Interviewer: The target is the transcription antitermination protein NusB from Campylobacteraceae: MATRHQARQAVVSLLYAYEMGTDSKEFLEEFLEDKKIRNERKTQVVETFNKILEKKDDIDNVFKQHLKDEDISKVGLVERSIIRLGIFEIKFADTDKAVVINEAIELAKELASDTSPRFVNAILDKVSK

The starting binder is an antibody Fv: VH: QVELVQSGAEVKKPGESLKISCKGSGYSFDVYWIGWVRQAPGKGLEWMGEIYPGRSKTEYSPSFQGQVTISADKSISTAYLQWSSLKASDTAMYYCARGTYILPLFDYWGQGTLVTVSS VL: DIALTQPASVSGSPGQSITISCTGTSSDVGRRNYVSWYQQHPGKAPKLMIYEVSRRPSGVSNRFSGSKSGNTASLTISGLQAEDEADYYCSSYDSSLKALVFGGGTKLTVL

Where does it sit?

Designer: Across helices and a loop, where target Tyr18, Leu28, Phe49 and Leu53 offer hydrophobic surface amid many acidic residues. I mark heavy and light chain residues H: and L:, leave target residues unprefixed, and number each chain sequentially. H:Tyr101 and H:Ile102 in CDR-H3 cover the hydrophobic patch, while CDR-L1 arginines meet Glu26 and Glu30. Every structure and binding effect here comes from a model's assessment of the interface, not from measurement.

Interviewer: Round one is L:p.Arg31Tyr, replacing a salt bridge to Glu26. What happens?

Designer: It is predicted to be harmless, without a gain, so the baseline stays. The tyrosine hydrogen-bonds to Glu26 and Glu30, and L:Lys98 picks up a Glu26 salt bridge, perhaps compensating.

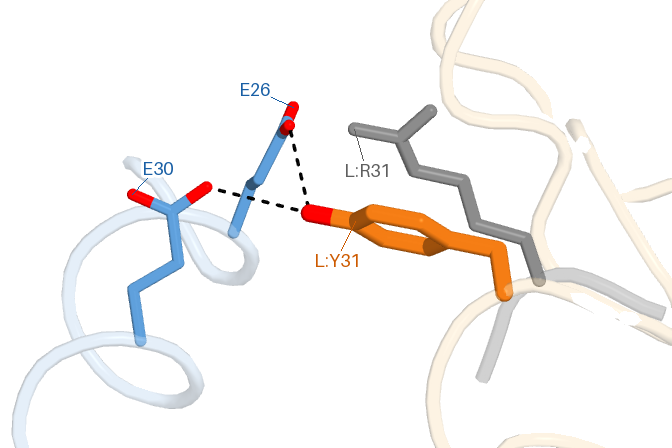
L:p.Arg31Tyr beside Glu26 and Glu30, with the old side chain gray, the new orange and target residues blue. These views use one predicted model apiece and draw its polar contacts as dashes; the description keeps to bonds found in a majority of the models.

Interviewer: Round two combines H:p.Tyr52Thr, H:p.Thr100Val and H:p.Pro104Leu. The tyrosine packs against and hydrogen-bonds to Tyr18, the threonine grazes Asn50, and the proline rests on Lys25.

Designer: Computed binding goes down sharply. The model cannot place the binder reliably, so contacts offer no explanation. Losing proline might loosen CDR-H3.

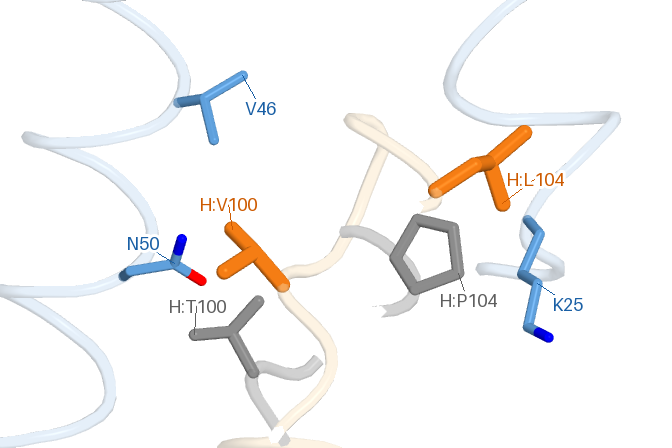
H:p.Pro104Leu and H:p.Thr100Val near Lys25, Val46 and Asn50.

Interviewer: Round three brings H:p.Val31Trp, H:p.Arg55Val and L:p.Arg55Gln, where the old residues touch Leu53, Tyr18 and Thr43, respectively.

Designer: The set is predicted to be very harmful, and no dependable pose emerges. Tryptophan may be too bulky, and valine cannot reproduce arginine's hydrogen bond to the Tyr18 backbone.

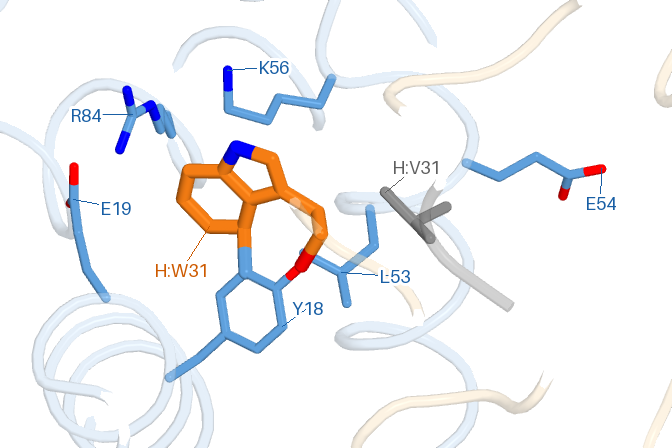
H:p.Val31Trp with Tyr18, Leu53, Glu54 and Lys56.

Interviewer: Round four is H:p.Tyr101Lys, H:p.Ile102Tyr and L:p.Arg55Ser. What do those replace?

Designer: H:Tyr101 lies against Tyr18, Asp23, Phe49 and Leu53 and hydrogen-bonds to the Thr22 backbone. H:Ile102 contacts Leu14, Leu28 and Phe49, and L:Arg55 meets Thr43. Computed binding falls steeply. The pose is uncertain, but a charge probably suits this hydrophobic patch poorly.

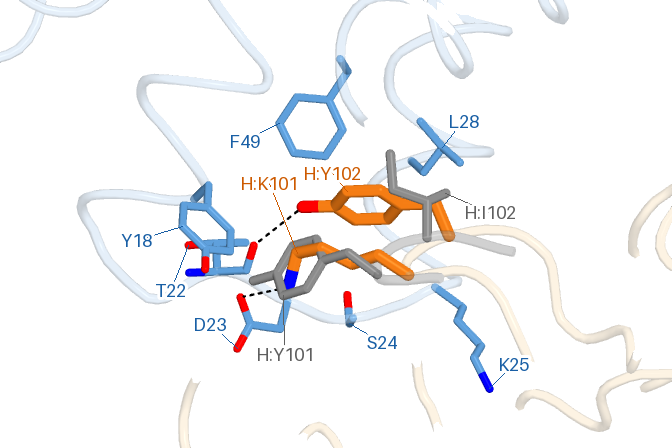
H:p.Tyr101Lys and H:p.Ile102Tyr among Tyr18, Asp23, Leu28 and Phe49.

Interviewer: Round five tries H:p.Val31Ile, H:p.Tyr52Asn and H:p.Ile102Leu, at the contacts with Leu53, Tyr18 and the Phe49 patch.

Designer: Together they are predicted to be very harmful. Without a trustworthy pose, I cannot tell which edit is responsible.

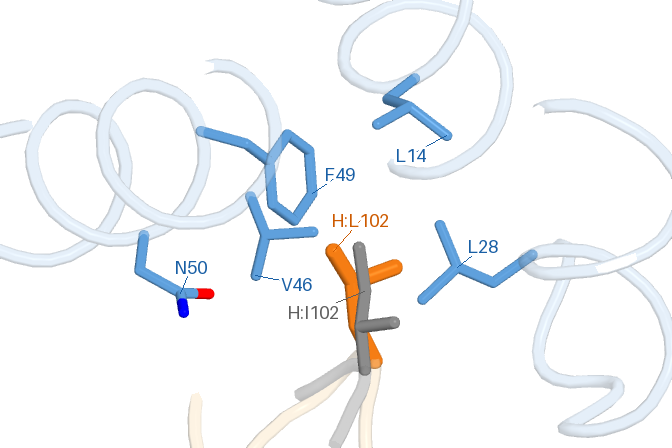
H:p.Ile102Leu near Leu14, Leu28 and Phe49.

Interviewer: And round six, with H:p.Tyr32Phe, H:p.Arg55Lys and H:p.Tyr101Phe? The originals hydrogen-bond to Glu54 and the backbones of Tyr18 and Thr22.

Designer: Computed binding goes far down, leaving the placement unresolved. These edits look conservative, but each removes or alters a hydrogen-bonding group, and the losses may add up.

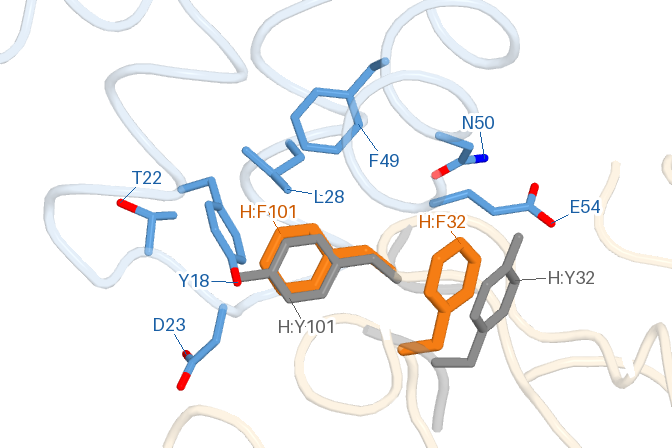
H:p.Tyr101Phe and H:p.Tyr32Phe with Tyr18, Thr22, Phe49 and Glu54.

Interviewer: Round seven makes H:p.Arg55Trp, H:p.Tyr101Glu and H:p.Ile102Trp, changing a Tyr18 partner and both residues over Phe49.

Designer: That is predicted to be severely harmful, with no convincing pose. Glutamate near acidic Asp23 could be repelled, and the tryptophans could crowd the site.

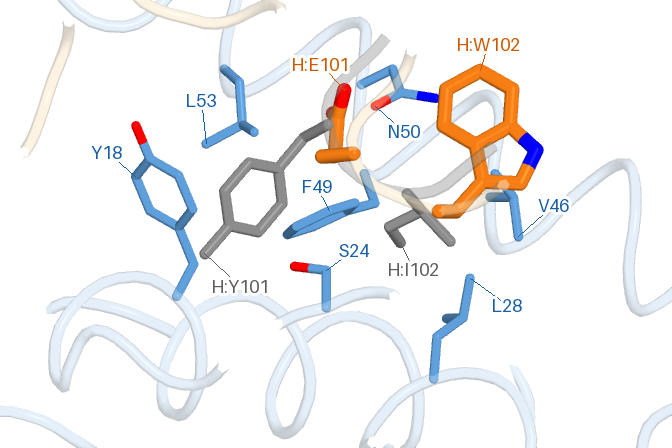
H:p.Tyr101Glu and H:p.Ile102Trp beside Tyr18, Leu28, Phe49 and Leu53.

Interviewer: Round eight has H:p.Arg55Lys, H:p.Tyr101Thr and L:p.Arg31Lys, whose predecessors engage Tyr18, the hydrophobic patch and Glu26.

Designer: Computed binding drops a long way, and the geometry is unclear. The lysines preserve charge, so I suspect the missing aromatic ring, though nothing isolates it.

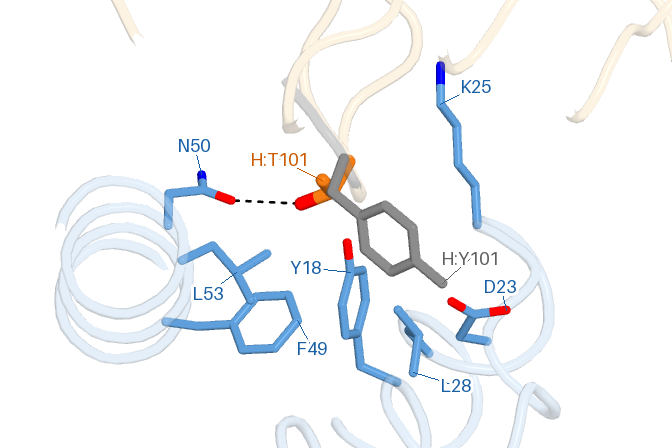
H:p.Tyr101Thr with Tyr18, Asp23, Phe49 and Leu53.

Interviewer: Round nine, still from the starting design, is H:p.Leu103Gln. The leucine only brushes Lys25 and Val46.

Designer: Computed binding goes up greatly, and this becomes the baseline. Glutamine sits against Val46 and hydrogen-bonds to Asn50, which H:Thr100 now also packs against. A polar tip that finds a partner apparently outweighs the loss of L:Glu52's salt bridge to Lys42.

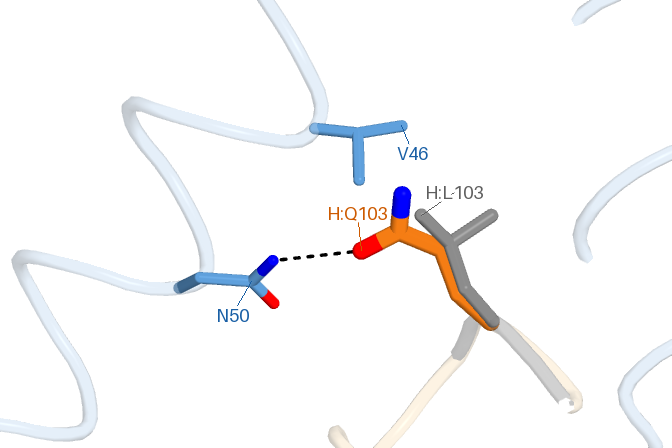
H:p.Leu103Gln beside Val46 and Asn50.

Interviewer: Round ten adds H:p.Tyr52Asn, H:p.Thr100Leu and H:p.Ile102Leu. The outgoing residues contact Tyr18, Asn50, and the trio of Leu14, Leu28 and Phe49.

Designer: The combination is predicted to be helpful, and all three carry forward. H:Asn52 has no stable contact, H:Leu100 skims Lys25 and Asn50, and H:Leu102 meets Asp23, Leu28 and Phe49. H:Ser28 gains hydrogen bonds to the Lys56 and Asp57 backbones, so the benefit may be indirect. Two of these edits also appear in round five, suggesting that context matters.

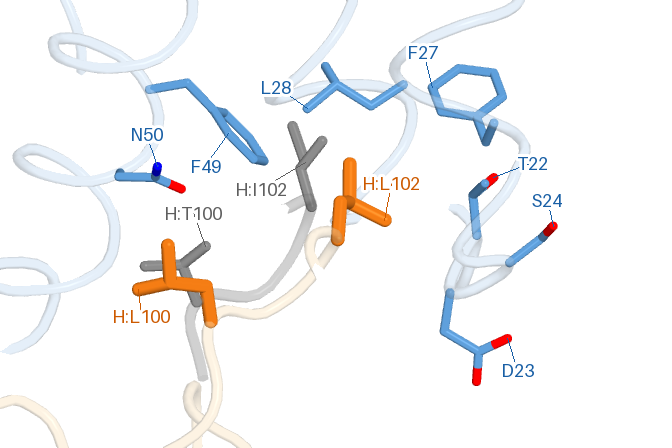
H:p.Ile102Leu and H:p.Thr100Leu among Asp23, Leu28, Phe49 and Asn50.

Interviewer: Round eleven is H:p.Leu100Thr, H:p.Pro104Tyr and L:p.Arg31Tyr. That covers the light touch on Lys25 and Asn50, the Lys25 packing and a Glu26 salt bridge.

Designer: Computed binding goes down heavily. H:Thr100 grazes Asn50 and H:Tyr104 still meets Lys25, but L:Tyr31 finds no lasting partner. Asp23 trades its salt bridge with H:Lys57 for one with H:Arg55. Removing proline may reshape the loop and shift the binder.

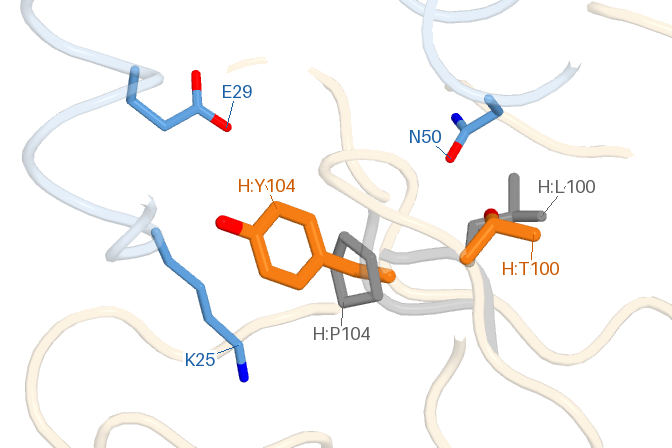
H:p.Pro104Tyr and H:p.Leu100Thr near Lys25, Glu29 and Asn50, with the old binder laid onto the new pose.

Interviewer: Round twelve combines H:p.Tyr32Gly, L:p.Arg31Tyr and L:p.Ser95Arg. H:Tyr32 touches Leu53, Glu54 and the Asn50 backbone, while both light chain residues engage Glu26.

Designer: Computed binding goes up, giving a new baseline. H:Gly32 makes no steady contact, though H:Tyr27 now leans on Glu54. L:Tyr31 packs against and hydrogen-bonds to Glu26, and L:Arg95 supplies a salt bridge to it. Surrounding that carboxylate plausibly helps, but the credit belongs to the set.

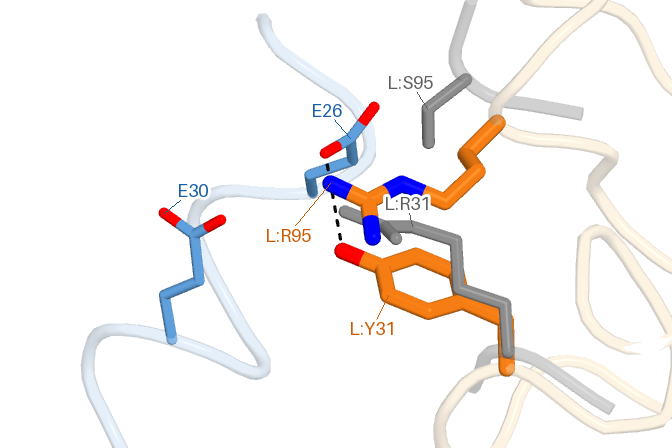
L:p.Arg31Tyr and L:p.Ser95Arg with Glu26 and Glu30.

Interviewer: Round thirteen is H:p.Gln103Gly alone. The glutamine currently rests on Leu28 and hydrogen-bonds to Asn50.

Designer: It is predicted to be harmful, so glutamine stays. Glycine holds neither contact, and H:Tyr101 loses its packing with Phe49. The side chain seems to anchor the loop, although glycine's flexibility could also contribute.

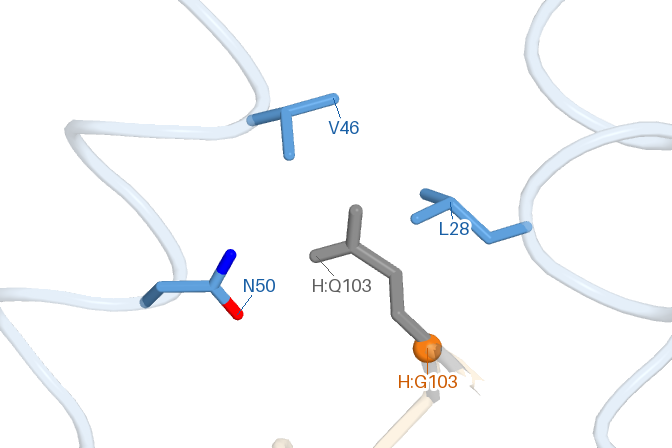
H:p.Gln103Gly near Leu28, Val46 and Asn50.

Interviewer: Round fourteen brings H:p.Tyr101Asp, H:p.Leu102Ser and L:p.Arg32Tyr. The heavy chain pair covers the hydrophobic patch, and the arginine touches Glu29 and Glu30 and pairs with Glu33.

Designer: Computed binding falls markedly. H:Asp101 keeps Tyr18 and Leu53 and hydrogen-bonds to Ser24, H:Ser102 keeps Phe49 and bonds to Asn50, and L:Tyr32 bonds to Glu30. These hydrogen bonds probably cannot repay the lost hydrophobic cover and salt bridge.

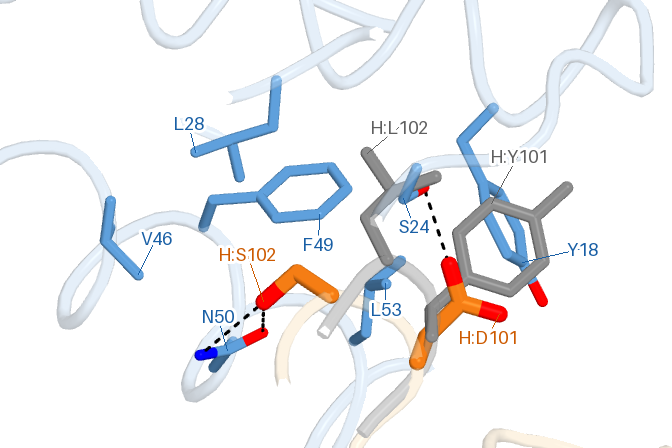
H:p.Tyr101Asp and H:p.Leu102Ser among Tyr18, Ser24, Phe49, Asn50 and Leu53.

Interviewer: Round fifteen is H:p.Val31Ile, H:p.Arg55Lys and H:p.Tyr101Phe. The valine touches Tyr18, Leu53 and Lys56, and the other two hydrogen-bond to the Tyr18 and Thr22 backbones.

Designer: This is predicted to be very harmful. Isoleucine and lysine retain their partners, and phenylalanine keeps most of its packing but loses Asp23 and the Thr22 hydrogen bond. L:Arg95's salt bridge also disappears. The tyrosine hydroxyl may matter, though it is never removed alone.

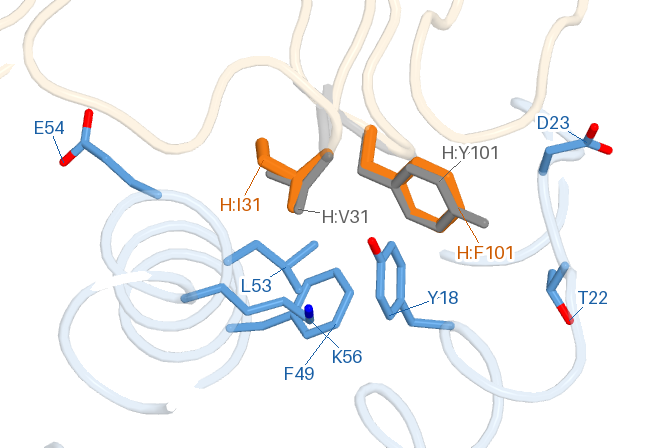
H:p.Tyr101Phe and H:p.Val31Ile with Tyr18, Thr22, Asp23, Leu53 and Lys56.

Interviewer: Which design comes out best?

Designer: The round twelve baseline, with computed binding far above the start. It carries H:p.Tyr32Gly, H:p.Tyr52Asn, H:p.Thr100Leu, H:p.Ile102Leu, H:p.Leu103Gln, L:p.Arg31Tyr and L:p.Ser95Arg: VH: QVELVQSGAEVKKPGESLKISCKGSGYSFDVGWIGWVRQAPGKGLEWMGEINPGRSKTEYSPSFQGQVTISADKSISTAYLQWSSLKASDTAMYYCARGLYLQPLFDYWGQGTLVTVSS VL: DIALTQPASVSGSPGQSITISCTGTSSDVGYRNYVSWYQQHPGKAPKLMIYEVSRRPSGVSNRFSGSKSGNTASLTISGLQAEDEADYYCSSYDRSLKALVFGGGTKLTVL

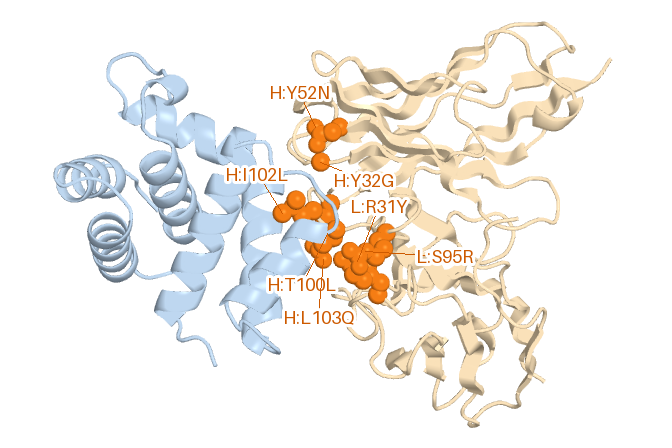
The final complex, with the target pale blue, the binder pale orange and side chains that differ from the start as orange spheres.

Interviewer: What does this target want from a binder?

Designer: The predictions favor a CDR-H3 that combines hydrophobic cover with well-placed hydrogen bonds. That means H:Tyr101 over Tyr18, Phe49 and Leu53 and bonded to the Thr22 backbone, an aliphatic residue such as H:Leu102 against Leu28, and H:Gln103 reaching Asn50. The glutamine has the cleanest support, from two single edits.

Around that core, they favor positive charges and hydrogen-bond donors facing the acids: H:Lys57 at Asp23, L:Arg32 at Glu33, and L:Tyr31 with L:Arg95 at Glu26. They argue against charged or small polar residues over the hydrophobic patch, and against bulky aromatics in place of H:Leu102. Every set replacing H:Tyr101, H:Arg55 or H:Pro104 sharply lowers computed binding, so although none is changed alone, all three are best kept.